A lone tryptophan sits among the arginines and lysines of one helix in the target, a DUF6362 domain-containing protein from Pelagibius. The binder is an antibody Fv that covers this helix and its neighboring loops. Every structure and outcome here comes from prediction rather than experiment.

Target sequence: MIAHEPGPRCGRESSKAEFRTKLTIQHGYKLAEEAGRDQPSLKDAIWELLMEAADTLKRLPNRERGWLTATSRAHWPEVVRDFDTGGSRSRVVRLRRAPASAEAIDRMDEVLQWLVHAGGAKPQRDVGVLFGLACGLKVMSLKQRYGCGRRTVYDIRDRSLLRLCKWLSGDVGKRRY

Starting design: VH: EVQLVESGGGLVKPGGSLKLSCTASGFTFSSYGMSWVRQTPEKRLEWVAFIGFVDGNQYYPDTVKGRFTISRDNAENTLYLQMSSLKSEDTAIYYCARFGPYTFDYWGLGTTLTVSS VL: DIQMTQSPSSLSASLGGRVTITCKASQDIYEELAWYQHKPGKGPRLLIHYAVNLHPGIPSRFSGSGSGRDYSFSISNLEPEDVATYYCLQDYSGWSFGAGTKLELK

This is the structural model for those sequences.
């Protein structure tokens, strides 16, 4: 069992960073299998990782993580900050059980940075719908908050997940041979 | 500053083989998907190969599948295109391109392949 | 495969003018479309991503619009440096380019 100790960033060009992403994706596949998916896809794995990240964010002790997340927040899409900051009235953060593990926090930070690649032409809507669903928000609340036009909430989620698949693995929808 | 430099182009007879290289600098090569795109004499742009960074998955259009192989050496920051069974319609300028946060964002200047008898 | 029909194939316009180029996809591509400028001896330059978003560092006289299958790209206040060939790219499923539009100034 290898314990990961988070530290200051060293840059993103190391083989260590590439290895971490592979481990995160493998964890996503494990989560999808535990959720009952038979032979889960990369899209399924990423969806489970987003739900885990949303849960981890809710578990964090807000004051003590301030400096740790300040650098990470600079790399997260603006919509994540809209949940945590701004003119919003009180946010209810429920702590249910033990704090998140160091590994879960590291995965959360990486997965939340991926969200910059999930948005398309309307990135605040796309990421807001995707992450809002991962946070457990209701479909009607997301429609009211972001406006979906001719797209359903689930169409927006699915397209956003596929953008992440393309970014992470190059899945172009063509047969590999 | 992001820089992509292709090399290895030249004149080849039909049926021949050639390997192109693209050396990358100014970014973390191992964290990006990479692609080869070509411009034909008719000025059409055609995607020819893509390689991912996480699992190294390779993708090709039907026009080159089985004849071209994309590969990468992350230790050398180099992308390759091995081409075989070359045809006259493969004559083109070949560009190396990085797949950025949104789409192909940085491209090289290209290297020219001419397939002629 | 997704075909991109780009028109017109060539344009001639005056300095300071405005031009519009269109691309039509063979199916809905969900705004997964980019616009490129290409000059001889150089690599393509990304101008617009996701149909409407100006890429960082690109002047605001370039713009894009559209949805579904139908997309447009415009250049206002034409400058001599805009002489180039312009391409759309869909990256919804694989990658397909339009045939290109050669822009010349009079």
């Amino acid at each position: 069992m290898i314990a990961h100790e988070p530290g200051p960033r060293c840059g993103r060009e190391s083989s260590k960073a590439e290895f971490r992403t592979k481990l995160t994706i493998q964890h996503g596949y494990k989560l999808a299998e535990e959720a009952g998916r038979d032979q889960p896809s990369l899209k399924d794995a990423i969806w489970e990782l987003l739900m885990e990240a949303a849960d981890t964010l809710k578990r964090l002790p807000n004051r003590e993580r301030g400096w740790l997340t300040a650098t990470s927040r600079a790399h997260w899409p603006e919509v994540v900050r809209d949940f945590d900051t701004g003119g919003s009235r009180s946010r209810v953060v429920r702590l249910r059980r033990a704090p998140a593990s160091a590994e879960a926090i590291d995965r959360m930070d990486e997965v939340l940075q991926w969200l910059v690649h999930a948005g398309g032409a309307k990135p605040q809507r796309d990421v807001g719908v995707l992450f809002g669903l991962a946070c457990g928000l209701k479909v009607m609340s997301l429609k009211q908050r972001y406006g979906c036009g001719r797209r359903t909430v689930y169409d927006i989620r699915d397209r956003s997940l596929l953008r992440l698949c393309k970014w992470l693995s190059g899945d172009v929808g063509k047969r590999r041979y | 500053e992001v820089q992509l430099v292709e090399s290895g182009g030249g004149l080849v007879k039909p049926g021949g083989s050639l390997k192109l290289s693209c050396t990358a600098s100014g970014f973390t090569f191992s964290s990006y998907g990479m692609s080869w795109v070509r411009q034909t004499p008719e000025k059409r742009l055609e995607w020819v190969a893509f390689i991912g960074f996480v699992d190294g998955n390779q993708y090709y259009p039907d026009t080159v599948k089985g004849r071209f192989t994309i590969s990468r050496d992350n230790a050398e920051n180099t992308l390759y295109l091995q081409m075989s069974s070359l045809k006259s319609e493969d004559t083109a300028i070949y560009y190396c391109a990085r797949f950025g946060p949104y789409t192909f964002d940085y491209w090289g200047l290209g290297t020219t392949l001419t397939v002629s008898s | 495969d997704i075909q991109m029909t780009q028109s017109p194939s060539s344009l001639s316009a005056s300095l300071g003018g405005r031009v519009t180029i269109t691309c039509k996809a063979s199916q809905d591509i969900y705004e997964e479309l980019a616009w490129y400028q290409h000059k001889p001896g150089k690599g393509p330059r990304l101008l617009i991503h996701y149909a409407v978003n100006l890429h960082p560092g690109i002047p605001s006289r370039f713009s894009g619009s559209g949805s579904g299958r139908d997309y447009s790209f415009s250049i206002s206040n034409l400058e001599p440096e805009d002489v180039a060939t312009y391409y759309c790219l869909q990256d919804y499923s694989g990658w397909s380019f339009g045939a290109g539009t050669k822009l010349e100034l009079k």

Numbering runs sequentially along each chain. At the start, heavy Phe99 lies against that tryptophan, target Trp167, while acidic light residues pair with target Arg151, Arg159, Arg163 and Lys166.

## Heavy 101 and light 32

Q: Heavy Pro101 rests on target His117, and light Glu32 forms salt bridges with target Arg159 and Arg163. What happens with heavy Pro101 to Tyr and light Glu32 to Phe?

A: The candidate ranks worse, so the starting design stays. No reliable pose emerges. Phenylalanine cannot balance the arginines' charge, and tyrosine may be too bulky, but either could be responsible.

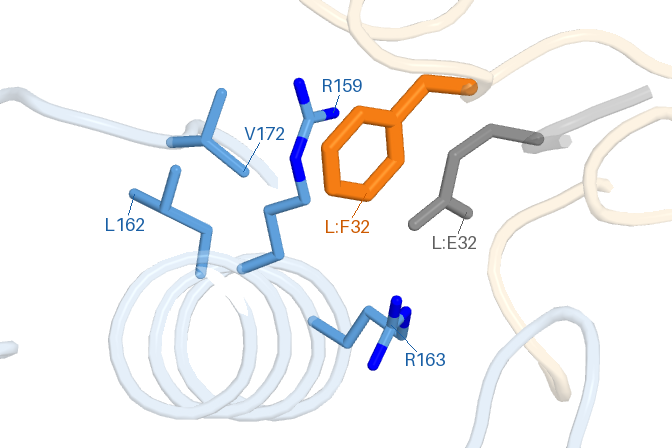
Light Glu32 to Phe near target Arg159 and Arg163, with the old side chain gray, the new one orange and the target blue. These views use one predicted model apiece and draw its polar contacts as dashes; the discussion ignores those that don't recur across predictions.

## Heavy 101 and light 50

Q: Light Tyr50 lies against target Gly120, Ala121 and Arg163. How does light Tyr50 to Asp fare alongside heavy Pro101 to Ala, next to target His117?

A: The pair comes out ahead in the prediction and becomes the best design so far. Heavy Ala101 makes a backbone hydrogen bond to His117, plausibly using the amide hydrogen that proline lacks. Light Asp50 touches Gly120, and light Glu32 gains a salt bridge to target Lys166. Either substitution may contribute.

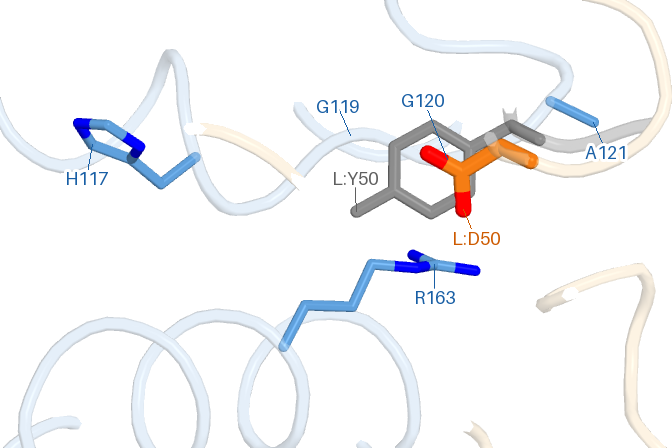
Light Tyr50 to Asp beside target Gly120, Ala121 and Arg163.

## Heavy 54, 55 and 58

Q: Heavy Val54 now nestles against target Thr21, Lys22, Ile25 and Leu168, with a backbone hydrogen bond to Lys22. Heavy Asp55 grazes Lys22, and heavy Gln58 has no lasting contact. What about Val54 to Leu, Asp55 to Asn and Gln58 to Lys?

A: This candidate ranks better, and all three substitutions carry forward. Leu54 keeps the same neighbors without that hydrogen bond, while Asn55 and Lys58 make no persistent contact. Leucine may fill the greasy patch more fully, but its share is not isolated.

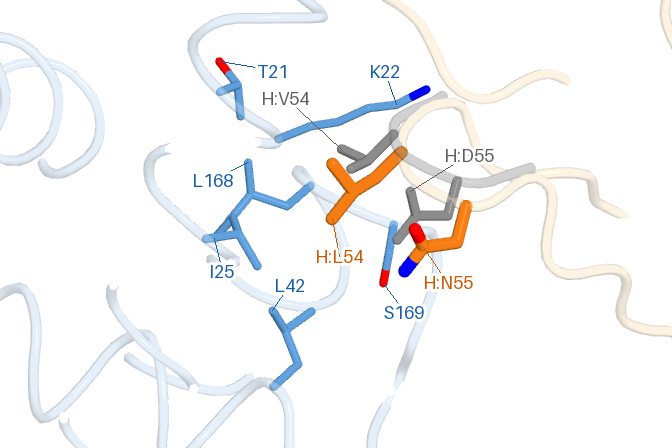
Heavy Val54 to Leu and Asp55 to Asn near target Thr21, Lys22, Ile25 and Leu168.

## Light 30

Q: Light Tyr30 lies against target Arg151 and Arg159. What does Tyr30 to Leu do?

A: It is predicted to be harmful and is dropped. Leu30 touches only Arg159, and light Asp28 loses its salt bridge to Arg151, although heavy Leu54 picks up target Leu42. Aromatic rings stack well against arginine, so tyrosine probably helps hold Arg151 in place.

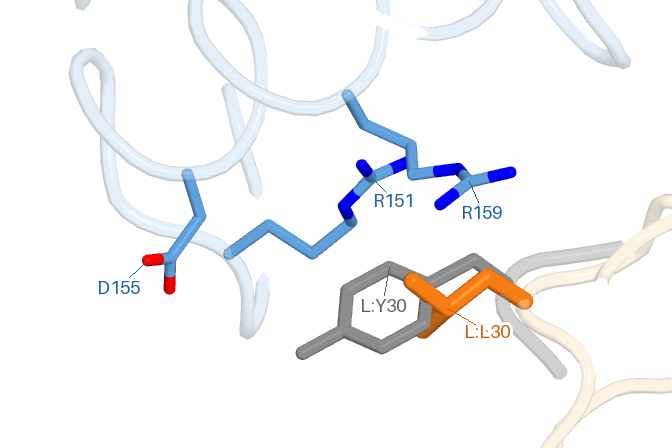
Light Tyr30 to Leu near target Arg151, Asp155 and Arg159.

## Light 32 and 50

Q: Light Glu32 pairs with target Arg159, Arg163 and Lys166, and light Asp50 touches target Gly120 and Ala121. How do Glu32 to Pro and Asp50 to Thr fare?

A: The candidate falls far behind in the prediction and is discarded. It has no dependable pose. Removing two negative charges beside a basic helix is a likely cause, though proline could also distort the loop.

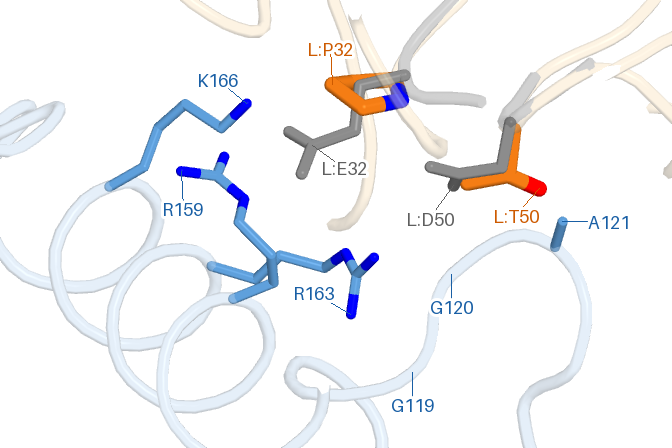
Light Asp50 to Thr and Glu32 to Pro, overlaid on the earlier pose near target Gly120, Arg159, Arg163 and Lys166.

## Heavy 32, light 30 and light 52

Q: Heavy Tyr32 has no regular target contact, light Tyr30 meets target Arg151 and Arg159, and light Val52 touches target Ala121. What follows from heavy Tyr32 to Phe, light Tyr30 to Ile and light Val52 to Ile?

A: The trio ranks worse, and none is kept. Heavy Phe32 stays out of contact, and light Ile52 still touches Ala121. Light Ile30 only brushes Arg159, and the salt bridge from light Asp28 to Arg151 disappears again. The echo of the leucine result suggests the missing ring is responsible.

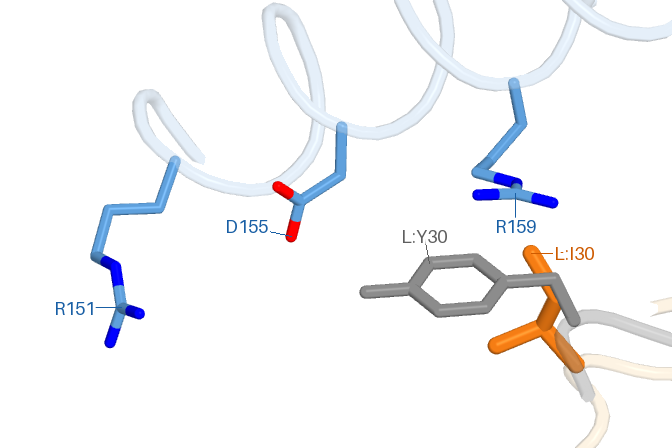
Light Tyr30 to Ile beside target Arg151 and Arg159.

## Heavy 59 and light 92

Q: Heavy Tyr59 covers target Gly170, and light Tyr92 leans on target Arg159. What comes of heavy Tyr59 to Trp with light Tyr92 to Gln?

A: Together they are predicted to be harmless but bring no gain, so both tyrosines stay. Trp59 touches target Gly170 and Asp171 and hydrogen bonds to the backbone of target Ser169. Gln92 still meets Arg159. Both positions may be tolerant, or the effects may cancel.

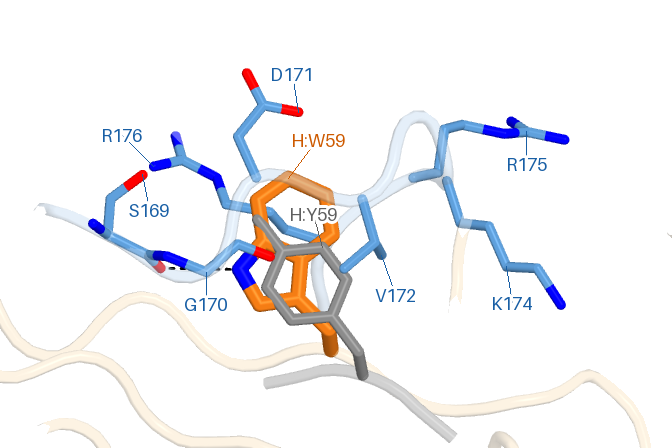
Heavy Tyr59 to Trp near target Ser169, Gly170 and Asp171.

## Light 50

Q: Light Asp50 sits against target Gly120 and Ala121. What does Asp50 to Tyr, the starting residue, do here?

A: It ranks far worse, so aspartate remains. Tyr50 reaches target Arg163 again, but heavy Ala101 loses its hydrogen bond to target His117, light Val52 leaves Ala121, and light Asn53 loses its hydrogen bond to the Gly120 backbone. The ring probably props the binder away from this loop, and aspartate's charge may better suit the basic surroundings.

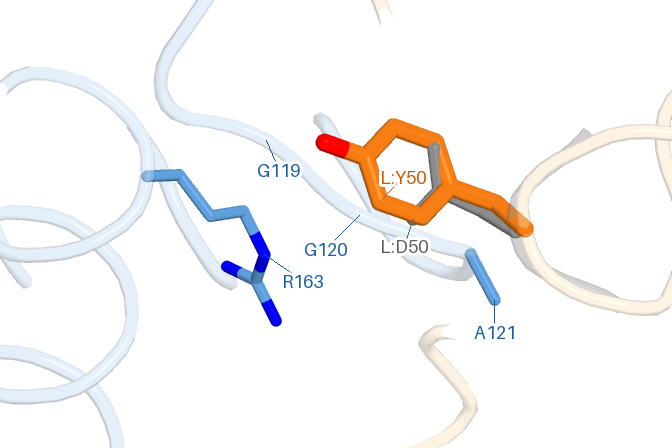
Light Asp50 to Tyr near target Gly120, Ala121 and Arg163.

## Heavy 53 and 59

Q: Heavy Phe53 presses against target Trp167 and Leu168, and heavy Tyr59 against target Gly170. How do Phe53 to Gln and Tyr59 to His perform?

A: The prediction puts this candidate far behind, and it is set aside. No convincing pose appears. Polar glutamine seems a poor partner for those hydrophobic side chains, although this pair alone cannot assign the blame.

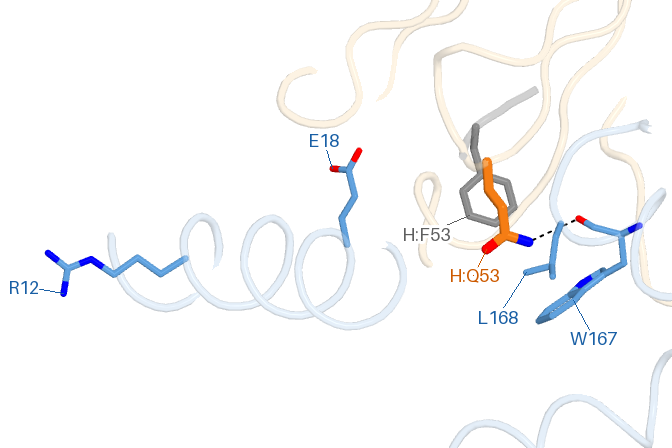
Heavy Phe53 to Gln beside target Trp167 and Leu168.

## Heavy 54

Q: Heavy Leu54 fits among target Thr21, Lys22, Ile25 and Leu168. What is the effect of Leu54 to Ser?

A: This substitution is predicted to be very harmful, and leucine stays. The complex has no trustworthy pose. Serine is small and polar, so it probably leaves the hydrophobic patch unfilled.

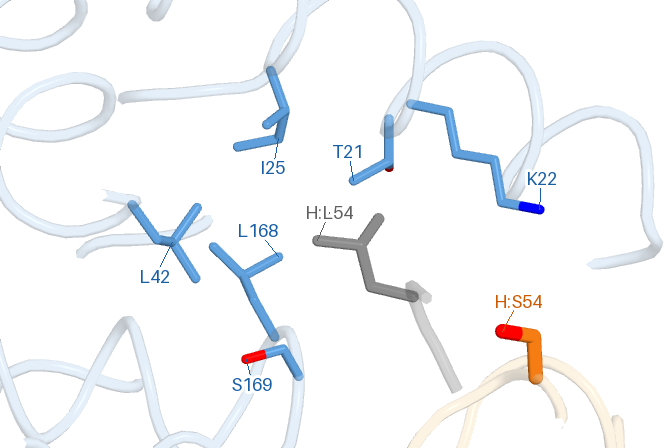
Heavy Leu54 to Ser, overlaid on the earlier pose among target Thr21, Lys22, Ile25 and Leu168.

## Heavy 54 and 59

Q: With heavy Leu54 in that same patch and heavy Tyr59 on target Gly170, what happens with Leu54 to Val and Tyr59 to His?

A: The candidate ranks about level, leaving the best design so far unchanged. Val54 retains target Ile25 and Leu168, and His59 still covers Gly170. Hydrophobic character at heavy 54 therefore seems more important than leucine itself. Since histidine is tolerated here, Phe53 to Gln is the likelier cause of that earlier pair's fall.

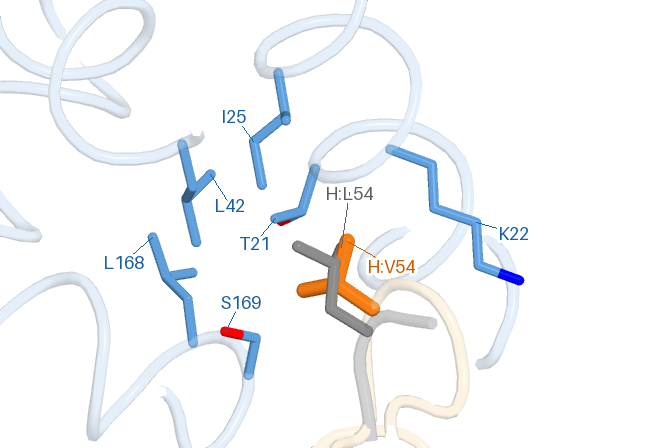
Heavy Leu54 to Val near target Ile25 and Leu168.

## Heavy 57

Q: Heavy Asn57 only skims target Ser169. What does Asn57 to Tyr do?

A: It ranks far worse and is not adopted. The prediction finds no secure pose, and so faint a contact does not explain why. The ring may crowd the target, or asparagine may support the shape of its own loop.

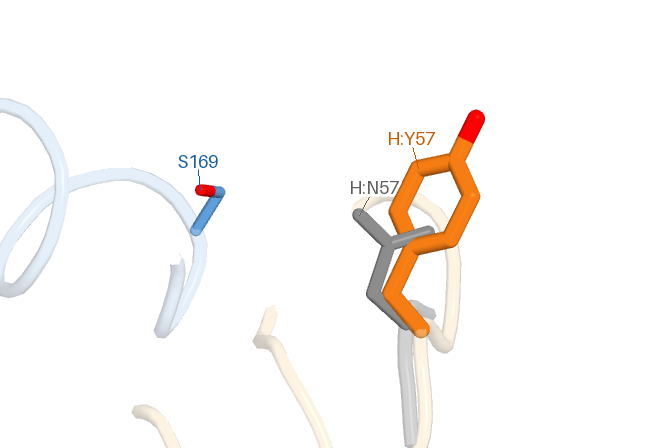
Heavy Asn57 to Tyr, overlaid on the earlier pose beside target Ser169.

## Light 94

Q: Light Gly94 makes only glancing contact with target Val172. What does Gly94 to His do?

A: Histidine is predicted to be helpful and joins the best design so far. It rests on Val172 and hydrogen bonds to the backbone of target Gly170, while light Glu32 settles against target Arg163. The ring apparently fills spare room and supplies a polar partner for exposed backbone.

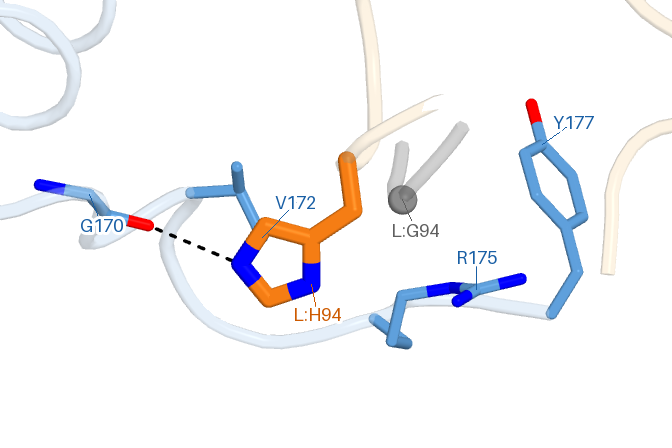
Light Gly94 to His near target Gly170 and Val172.

## Heavy 52 and light 52

Q: Heavy Gly52 brushes target Leu168 and Ser169, and light Val52 touches target Ala121. How do heavy Gly52 to Ala and light Val52 to Ile fare?

A: The predicted ranking hardly moves, and neither is kept. Heavy Ala52 meets Ser169, and light Ile52 stays on Ala121. Heavy Tyr59 gains a hydrogen bond to the Ser169 backbone, but light Glu32 loses its salt bridge to target Lys166, perhaps an even trade.

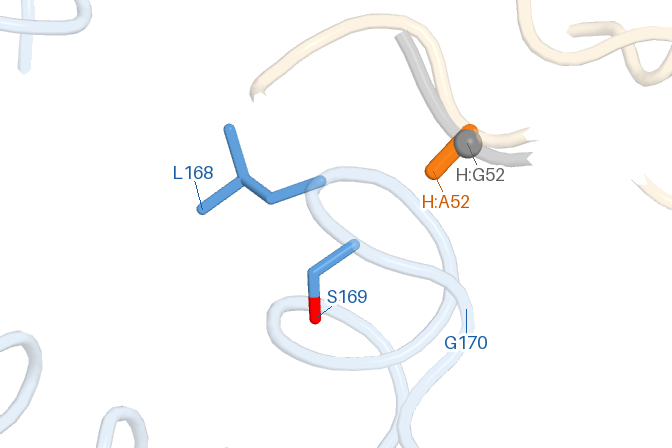
Heavy Gly52 to Ala beside target Leu168, Ser169 and Gly170.

## What this target wants

The best design overall is the light His94 candidate, which also carries light Asp50 and heavy Leu54, Asn55, Lys58 and Ala101. It ranks far better than the start, with a confidently predicted interface.

Final design: VH: EVQLVESGGGLVKPGGSLKLSCTASGFTFSSYGMSWVRQTPEKRLEWVAFIGFLNGNKYYPDTVKGRFTISRDNAENTLYLQMSSLKSEDTAIYYCARFGAYTFDYWGLGTTLTVSS VL: DIQMTQSPSSLSASLGGRVTITCKASQDIYEELAWYQHKPGKGPRLLIHDAVNLHPGIPSRFSGSGSGRDYSFSISNLEPEDVATYYCLQDYSHWSFGAGTKLELK

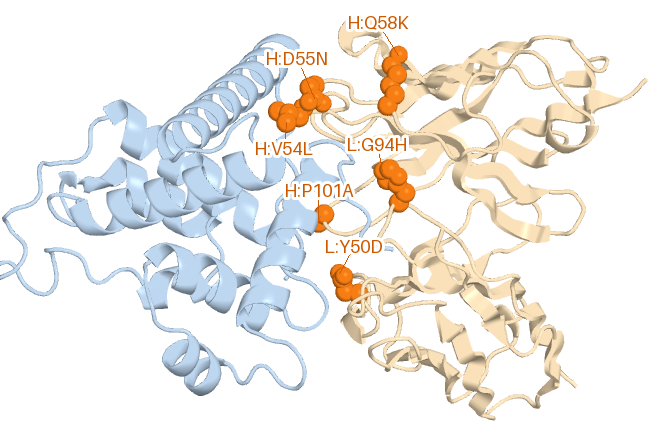
The final complex, with the target pale blue, the binder pale orange and the side chains that differ from the start as orange spheres.

Along the target's basic face, the predictions favor acids and aromatic rings. Light Asp28 and Glu31 pair with target Arg151, light Glu32 with target Arg159, Arg163 and Lys166, and light Asp91 with Lys166. Light Tyr30 spans Arg151 and Arg159, while heavy Phe99 and light Trp95 lie against Lys166.

Around target Ile25, Trp167 and Leu168, they favor hydrophobic side chains: phenylalanine at heavy 53 and leucine or valine at heavy 54. Near target His117 and Gly120, they favor a small acid at light 50, accompanied by alanine at heavy 101. Target Gly170 suits histidine at light 94 and appears to accept several different rings at heavy 59.

The predictions argue against aliphatic residues at light 30, serine at heavy 54, and tyrosine at light 50 or heavy 57. Replacing light Glu32 or heavy Phe53 also looks risky, though each was only tried alongside another substitution.